# Refining an antibody against a DUF2283 protein

The starting design is an antibody Fv, a pair of heavy and light variable domains, set against a DUF2283 domain-containing protein from Cyanophyceae. Every structure and every change in binding here is computed, not measured.

Target sequence: MNSIKYDPETDAAYLRIQDGNYIESEEISDGVILDYDENDNVIAVEFLGVSTLSPSHWQKLQSQLPAIAYGQLQAFFANPIHA

Starting design: VH: QVQLPESGPRLVKPSETLSLTCSVSGERIIFRIADWTWIRQHPGKGLEWIGNIYRNGKTRYSPSLKTRLTISIDTSKNQFYLRLNSATAADTAVYYCARLLESFALPPGGDGGRAVWGQGTTVTVSS VL: DIVMTQSPLSLPVTPGEPASISCRSSQSLLDSDGYNLLDWYLQKPGQSPQLLIYLASNRASGVPDRFSGSGSGTYFTLKISRVEAEDVGVYYCMQDLGRLITFGQGTKVEIK

Co-folded model of the target and the binder:
């Protein structure tokens, strides 16, 4: 469970999905940002305001991420320190 | 292509405030987990970190400058700012802005544009 | 503060020959995941610094393979296997462990 990185000082987290060159981002819900490469592949997910993020905001990712990556999110947000 | 041109007065009188703007183009500040950073270089000397700001407004300042230093951000204008009060001749330097991705936020498979620097602007504090 | 000490501070080189620059930190730059938070920059004359090596050993995009970085903990090395004329400038190591960024003093590389 160490592909997600959390920075408590900025209350931000980063989930790496796959290799790729960053081109653009999209905020898909408040505090949840997808990073894309030149082929519209999701290469990372960024979280801002982790400690106050509603579960409904990140649970939208279930249909957009590989099952393994989404499982890592579930474990991360189940941890009381991150919840 | 991400660019970070610096702008502001090139001549500042002693005791006045040194004020600079970094205008970000090619990406939006609100979409990046990054250190929006100021760095300076005195004539003939090395690089000196001044401080940085995150999109949430949190700042970190060099201890040597902290008491005179304000860094601020305006995400609607896609800019961040340096304000250094009580300028002296010792503040004469080239000032750079830079966007430095945190090591944990580097995209897989490359450097991900880990560091982007502005061209630098020379500020002279003249008595 | 983490103090970064470079050696040498001046490095005259002959084109085609190797060059080596060292950087020592006052404390370990290993993060909790085992990455060394040490980057190398080149500032060519009249230019902004440009990234050469990140996380101690990874070449930045577009950087020739004659540049390599190595080391761990408190001691790091940048090597240029065959110096070219375009490699002149000032080389800096930088650390960003603990969010207070510090640079080495710089190593001026010039053709002798």
């Amino acid at each position: 469970m160490n592909s997600i990185k959390y920075d408590p000082e900025t209350d931000a987290a980063y989930l790496r999905i796959q290799d790729g060159n960053y081109i653009e981002s999209e905020e898909i819900s408040d505090g949840v940002i997808l990073d894309y490469d030149e082929n519209d592949n999701v290469i990372a997910v960024e979280f801002l305001g982790v400690s106050t993020l509603s579960p409904s905001h990140w649970q939208k990712l279930q249909s957009q991420l590989p099952a393994i990556a989404y499982g890592q999110l579930q474990a991360f947000f189940a941890n009381p320190i991150h919840a | 292509q991400v660019q970070l041109p610096e702008s502001g007065p090139r001549l500042v009188k002693p005791s006045e405030t040194l004020s600079l703007t970094c205008s970000v183009s090619g990406e939006r500040i609100i979409f990046r987990i990054a250190d929006w950073t100021w760095i300076r270089q005195h004539p003939g000397k090395g690089l000196e970190w001044i401080g940085n700001i995150y999109r949430n407004g949190k700042t970190r300042y060099s201890p040597s400058l902290k008491t005179r230093l304000t860094i601020s951000i305006d995400t609607s204008k896609n800019q961040f700012y340096l304000r250094l009060n009580s300028a002296t001749a010792a503040d004469t330097a080239v000032y750079y802005c830079a966007r430095l991705l945190e090591s944990f936020a580097l995209p897989p498979g490359g450097d991900g544009g880990r560091a982007v620097w502005g061209q630098g602007t020379t500020v002279t504090v003249s008595s | 503060d983490i103090v970064m000490t470079q050696s040498p501070l001046s490095l005259p080189v002959t084109p085609g020959e190797p060059a080596s620059i060292s950087c020592r930190s006052s404390q370990s730059l290993l993060d909790s995941d085992g990455y060394n938070l040490l980057d190398w920059y080149l500032q060519k004359p009249g230019q902004s610094p440009q990234l050469l090596i990140y996380l101690a050993s990874n070449r930045a995009s577009g950087v020739p393979d004659r540049f390599s970085g190595s080391g761990s903990g408190t001691y790091f090395t940048l090597k240029i296997s065959r110096v070219e004329a375009e490699d002149v400038g000032v080389y800096y190591c930088m650390q960003d462990l603990g969010r207070l960024i510090t640079f080495g003093q710089g190593t001026k590389v010039e053709i002798k």

Residues are numbered sequentially along each chain, and binder residues are marked heavy or light.

In the first heavy loop, heavy F31 and I33 lie against the target's strands, while heavy R32 pairs with target E46. The second loop meets target E9 and T10. In the third, heavy F104 and A105 cover target Y14, and the backbone of heavy L106 hydrogen-bonds to target R16. Salt bridges join light D33 to target K5, and light R99 to target D7 and E9.

## Round 1

Heavy I30->R + A105->T, placed in the starting design, shifts predicted binding favorably. Heavy I30 only grazes target I33 and L48, whereas arginine forms a salt bridge with target E27 and rests against L48. Its long stem and charged tip suit a surface where greasy and acidic residues meet. Heavy T105 stays against target Y14. Neighboring contacts rearrange, with heavy F104 gaining a backbone hydrogen bond to target R16 and heavy P108 losing one to target G20. Both replacements carry forward as the running best.

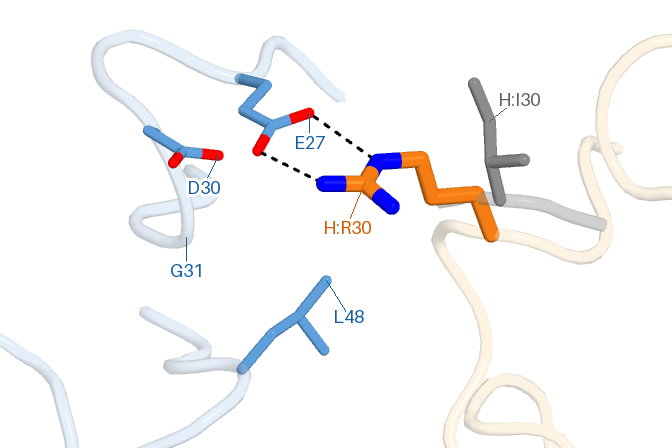
Heavy I30->R near target E27, D30, G31 and L48, with the old side chain gray, the new one orange and target residues blue. The close-ups each come from a single predicted structure, whose polar contacts are dashed; the text follows the consensus of the predictions, so the two can differ.

## Round 2

Swapping in heavy N56->G + L106->R is predicted to leave a far weaker binder. Heavy N56 hydrogen-bonds to the backbone of target T10, and heavy L106 uses its own backbone to hold target R16. The variant cannot be placed reliably, so its contacts are unknown. Losing the asparagine's amide could hurt, as could a positive charge near target R16. Neither replacement is kept.

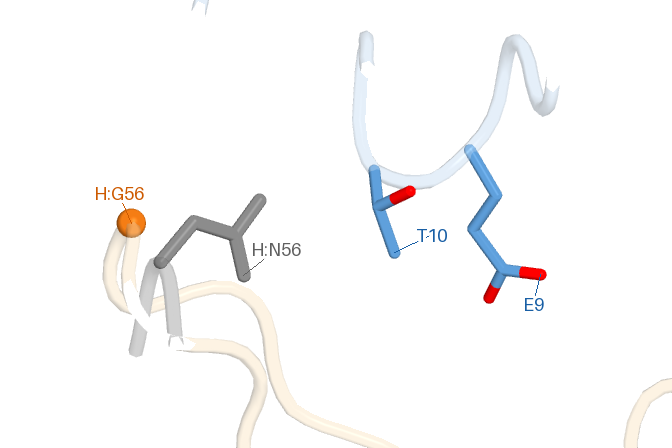
Heavy N56->G beside target E9 and T10.

## Round 3

The heavy E102->G variant is modelled as a far looser binder than the running best. The glutamate sits near target D7, where like charges should repel, but glycine yields no dependable model of the complex. Removing the whole side chain may make the long third loop too flexible. Glutamate stays.

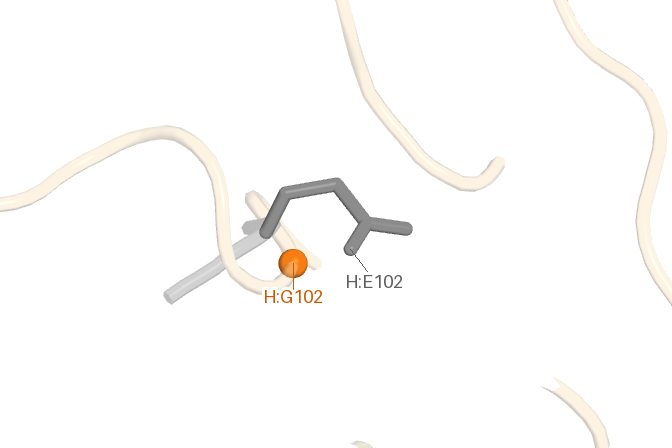
Heavy E102->G, with no target residue near enough to draw.

## Round 4

With heavy E102->L in place, predicted binding is stronger than for the running best. Leucine merely brushes target D7. Elsewhere, heavy I33 settles against target A12 and heavy N56 bonds to the backbone of target E9, though heavy F104 loses its bond to target R16. Read alongside glycine, this suggests that removing the negative charge helps provided a side chain remains to support the loop. Leucine carries forward.

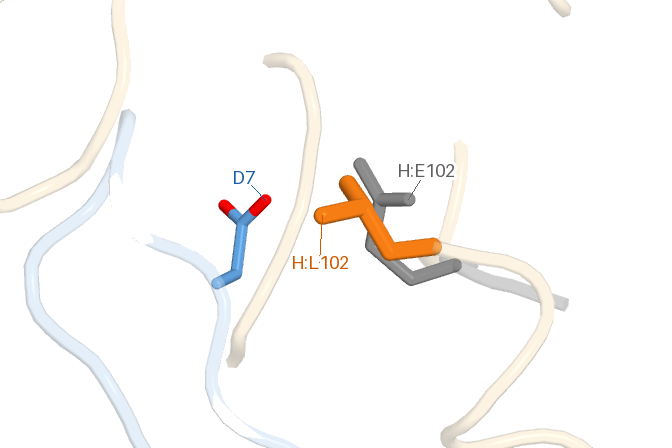
Heavy E102->L beside target D7.

## Round 5

Heavy L100->I + G110->N, placed in the running best, moves computed binding in a favorable direction. Heavy position 100 has no lasting target contact with either residue. Heavy G110 has none either, but asparagine hydrogen-bonds to target N21. That bond is a plausible explanation, although an internal effect of the isoleucine cannot be excluded. Both are kept.

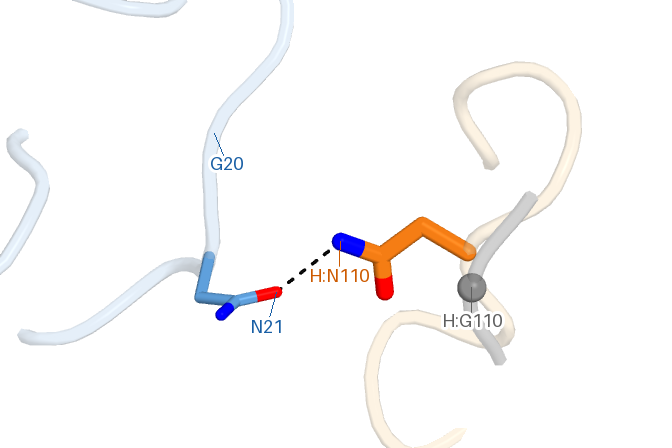
Heavy G110->N near target G20 and N21.

## Round 6

Introducing heavy I33->M + N110->G is expected to make the binder much weaker. Methionine retains the isoleucine's contacts with target Y14 and E46 but loses A12, and glycine gives up the hydrogen bond to target N21. Heavy R30 also loses its hold on target D30 and L48. The cost cannot be divided between the replacements, and both are dropped.

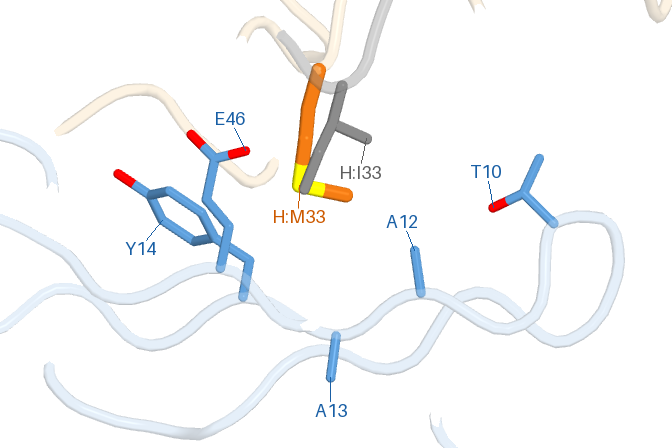
Heavy I33->M among target A12, Y14 and E46.

## Round 7

Reverting with heavy R30->I gives a binder predicted to be looser than the running best. By this stage the arginine forms salt bridges with target E27 and D30 and leans on L48, while isoleucine only skims target I33. This single replacement isolates the arginine's value, which probably comes from matching the acidic patch. Arginine stays.

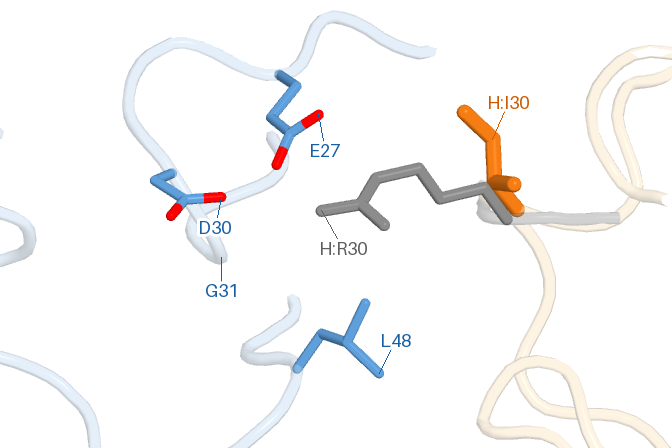
Heavy R30->I near target E27, D30, G31 and L48.

## Round 8

With heavy R30->I + light R99->K in place, computed binding is far weaker than for the running best. Isoleucine again forfeits the acidic patch. Light R99 bridges target D7 and E9, but lysine finds no stable partner. The drop exceeds that for heavy R30->I alone, suggesting that the light position needs arginine's reach and broad hydrogen-bonding tip as well as its charge. Neither is kept.

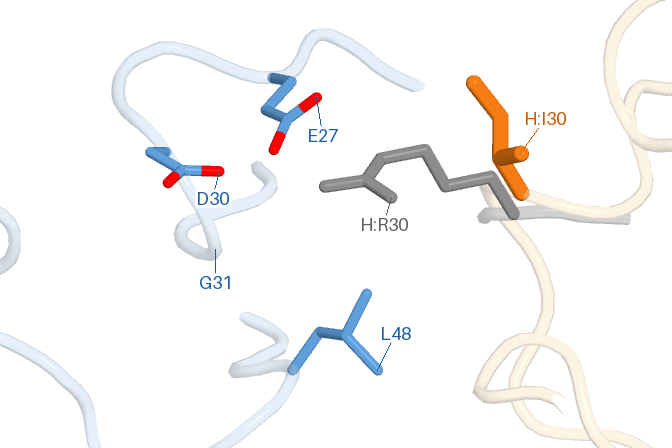
Heavy R30->I, shown with target E27, D30, G31 and L48.

## Round 9

Heavy I33->L + R60->K leaves predicted binding about where it was. Leucine keeps contact with target Y14 but not A12 or E46, and lysine preserves the salt bridge to target E9. Light R99 loses its own bridge to that glutamate. The pair seems tolerated, but the running best is unchanged.

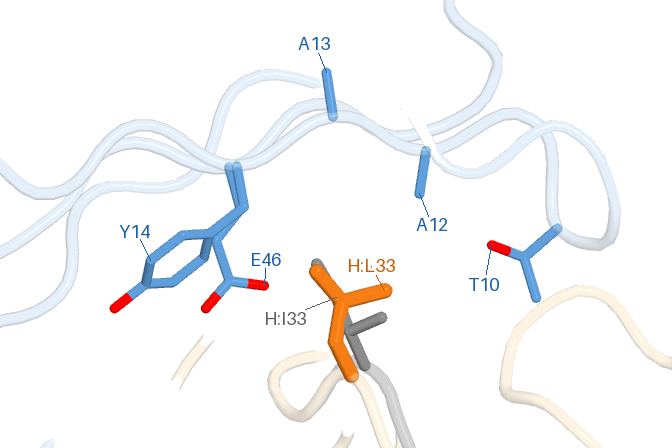
Heavy I33->L among target A12, Y14 and E46.

## Round 10

Swapping in heavy P107->D is predicted to leave a roughly equal binder. Proline rests against target R16, whereas aspartate sits near the similarly charged target D19. Heavy L106 loses its backbone bond to target R16, while heavy K58 gains a bond to the backbone of target E9. These shifts may offset one another. Proline stays.

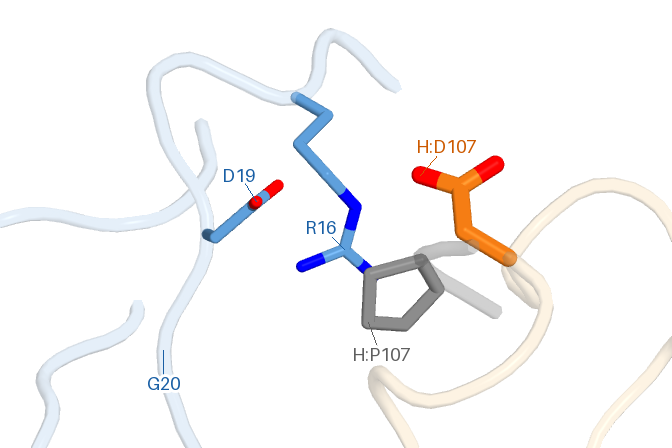
Heavy P107->D near target R16, D19 and G20.

## Round 11

The heavy R55->K + T105->V variant is modelled as looser than the running best. Lysine stays against target L48 but lacks the arginine's salt bridge to target E46. Valine still touches target Y14, but the backbone hydrogen bond to it disappears. Heavy R30 also lets go of target D30 and L48. This round cannot show which loss matters, and both replacements are discarded.

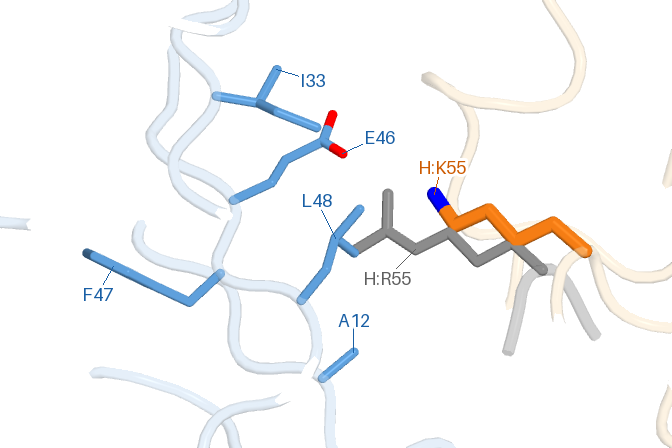
Heavy R55->K near target A12, E46 and L48.

## Round 12

With heavy R60->Y in place, predicted binding is about the same as for the running best. Tyrosine lies against target E9 and trades the salt bridge for a hydrogen bond, while heavy K58 takes up a salt bridge with that glutamate. Target E9 apparently accepts different polar partners here. Arginine is retained.

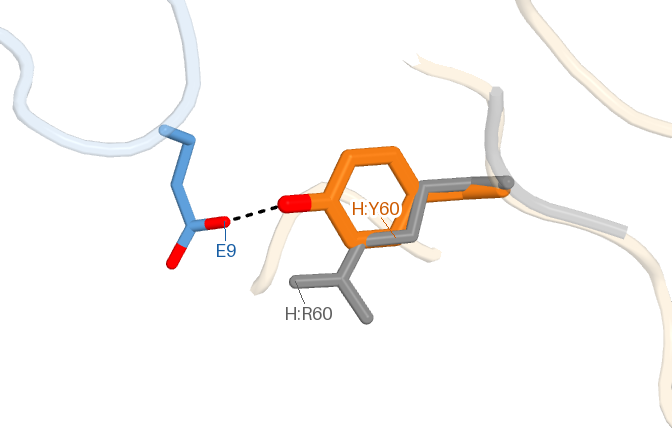
Heavy R60->Y beside target E9.

## Round 13

Heavy I33->F + L102->N, placed in the running best, leaves computed binding essentially unchanged. Phenylalanine covers target A12 and Y14 but loses E46. Asparagine lacks even the leucine's faint contact with target D7, consistent with heavy position 102 needing an uncharged side chain more than a direct contact. Neither is adopted.

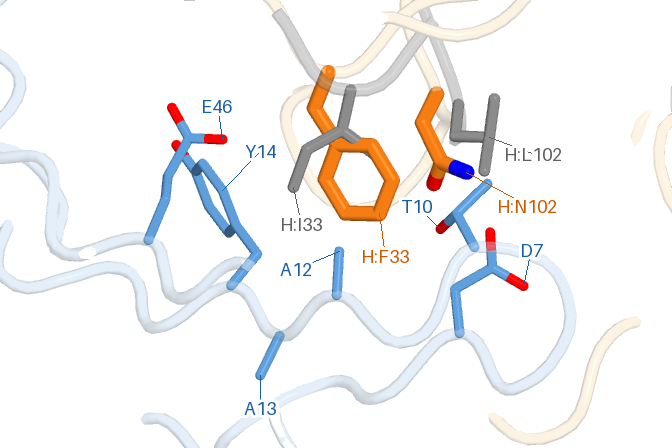
Heavy I33->F + L102->N with target D7, A12, Y14 and E46.

## Round 14

Introducing heavy Y54->N is expected to leave a far weaker binder. The tyrosine spans target E9 and T10, while asparagine reaches only T10. Losses spread further: heavy N56 releases the backbone of target E9, heavy I33 leaves target A12, and heavy R30 parts from target D30. The ring may help seat the surrounding interface. Tyrosine stays.

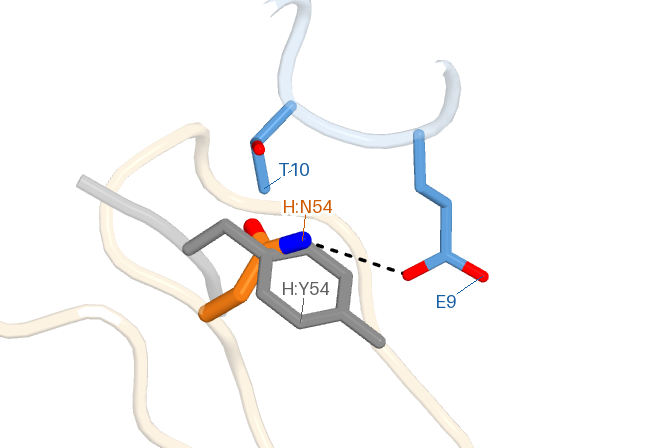
Heavy Y54->N beside target E9 and T10.

## Round 15

The heavy R55->M variant is predicted to be on par with the running best. Methionine gives up the salt bridge to target E46 and only grazes target A12 and L48. That bridge therefore seems dispensable, so the decline in round 11 more likely reflects heavy T105->V, something particular to lysine, or their combination. Methionine is not adopted.

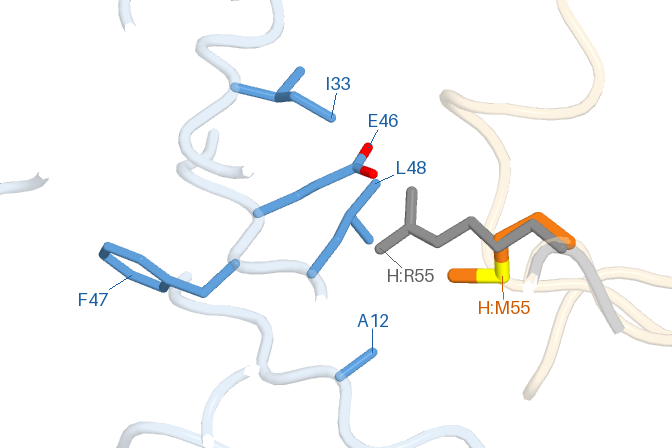
Heavy R55->M near target A12, E46 and L48.

## The final design and what the target wants

The overall best is the design from round 5, carrying heavy I30->R + L100->I + E102->L + A105->T + G110->N. It is predicted to bind far better than the start, with moderate confidence in the modelled interface.

Final design: VH: QVQLPESGPRLVKPSETLSLTCSVSGERIRFRIADWTWIRQHPGKGLEWIGNIYRNGKTRYSPSLKTRLTISIDTSKNQFYLRLNSATAADTAVYYCARILLSFTLPPGNDGGRAVWGQGTTVTVSS VL: DIVMTQSPLSLPVTPGEPASISCRSSQSLLDSDGYNLLDWYLQKPGQSPQLLIYLASNRASGVPDRFSGSGSGTYFTLKISRVEAEDVGVYYCMQDLGRLITFGQGTKVEIK

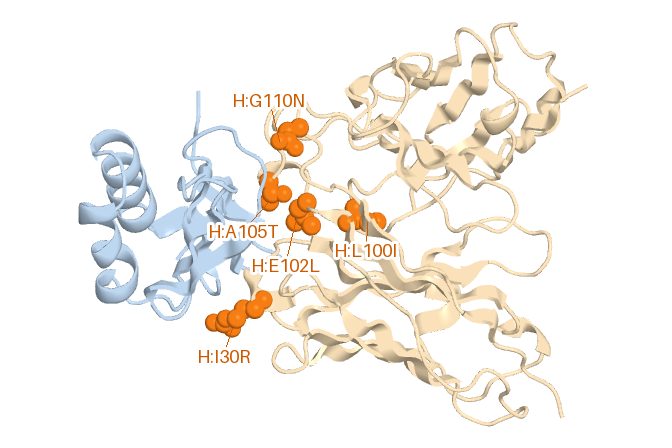
The whole final complex, with the target pale blue, the binder pale orange and side chains that differ from the start as orange spheres.

The predictions favor arginines facing the target's acidic patches: heavy R30 at target E27 and D30, and probably light R99 at target D7 and E9. They also favor the ring of heavy Y54 over target E9 and T10, and an uncharged side chain such as leucine at heavy 102. Heavy F31 and F104 provide aromatic contact with the strands, though neither is tested. Heavy N56, T105, L106 and N110 supply side-chain or backbone hydrogen bonds and look worth keeping, but the evidence comes only from paired replacements.

There appears to be more freedom at heavy 60, where arginine, lysine and tyrosine all engage target E9. Heavy 55 accepts methionine, heavy 107 accepts aspartate, and heavy 33 accepts leucine or phenylalanine in the pairs tried. The predictions argue against an acid or glycine at heavy 102, shrinking heavy Y54 to asparagine, putting isoleucine at heavy 30, and assuming that lysine can stand in for light R99.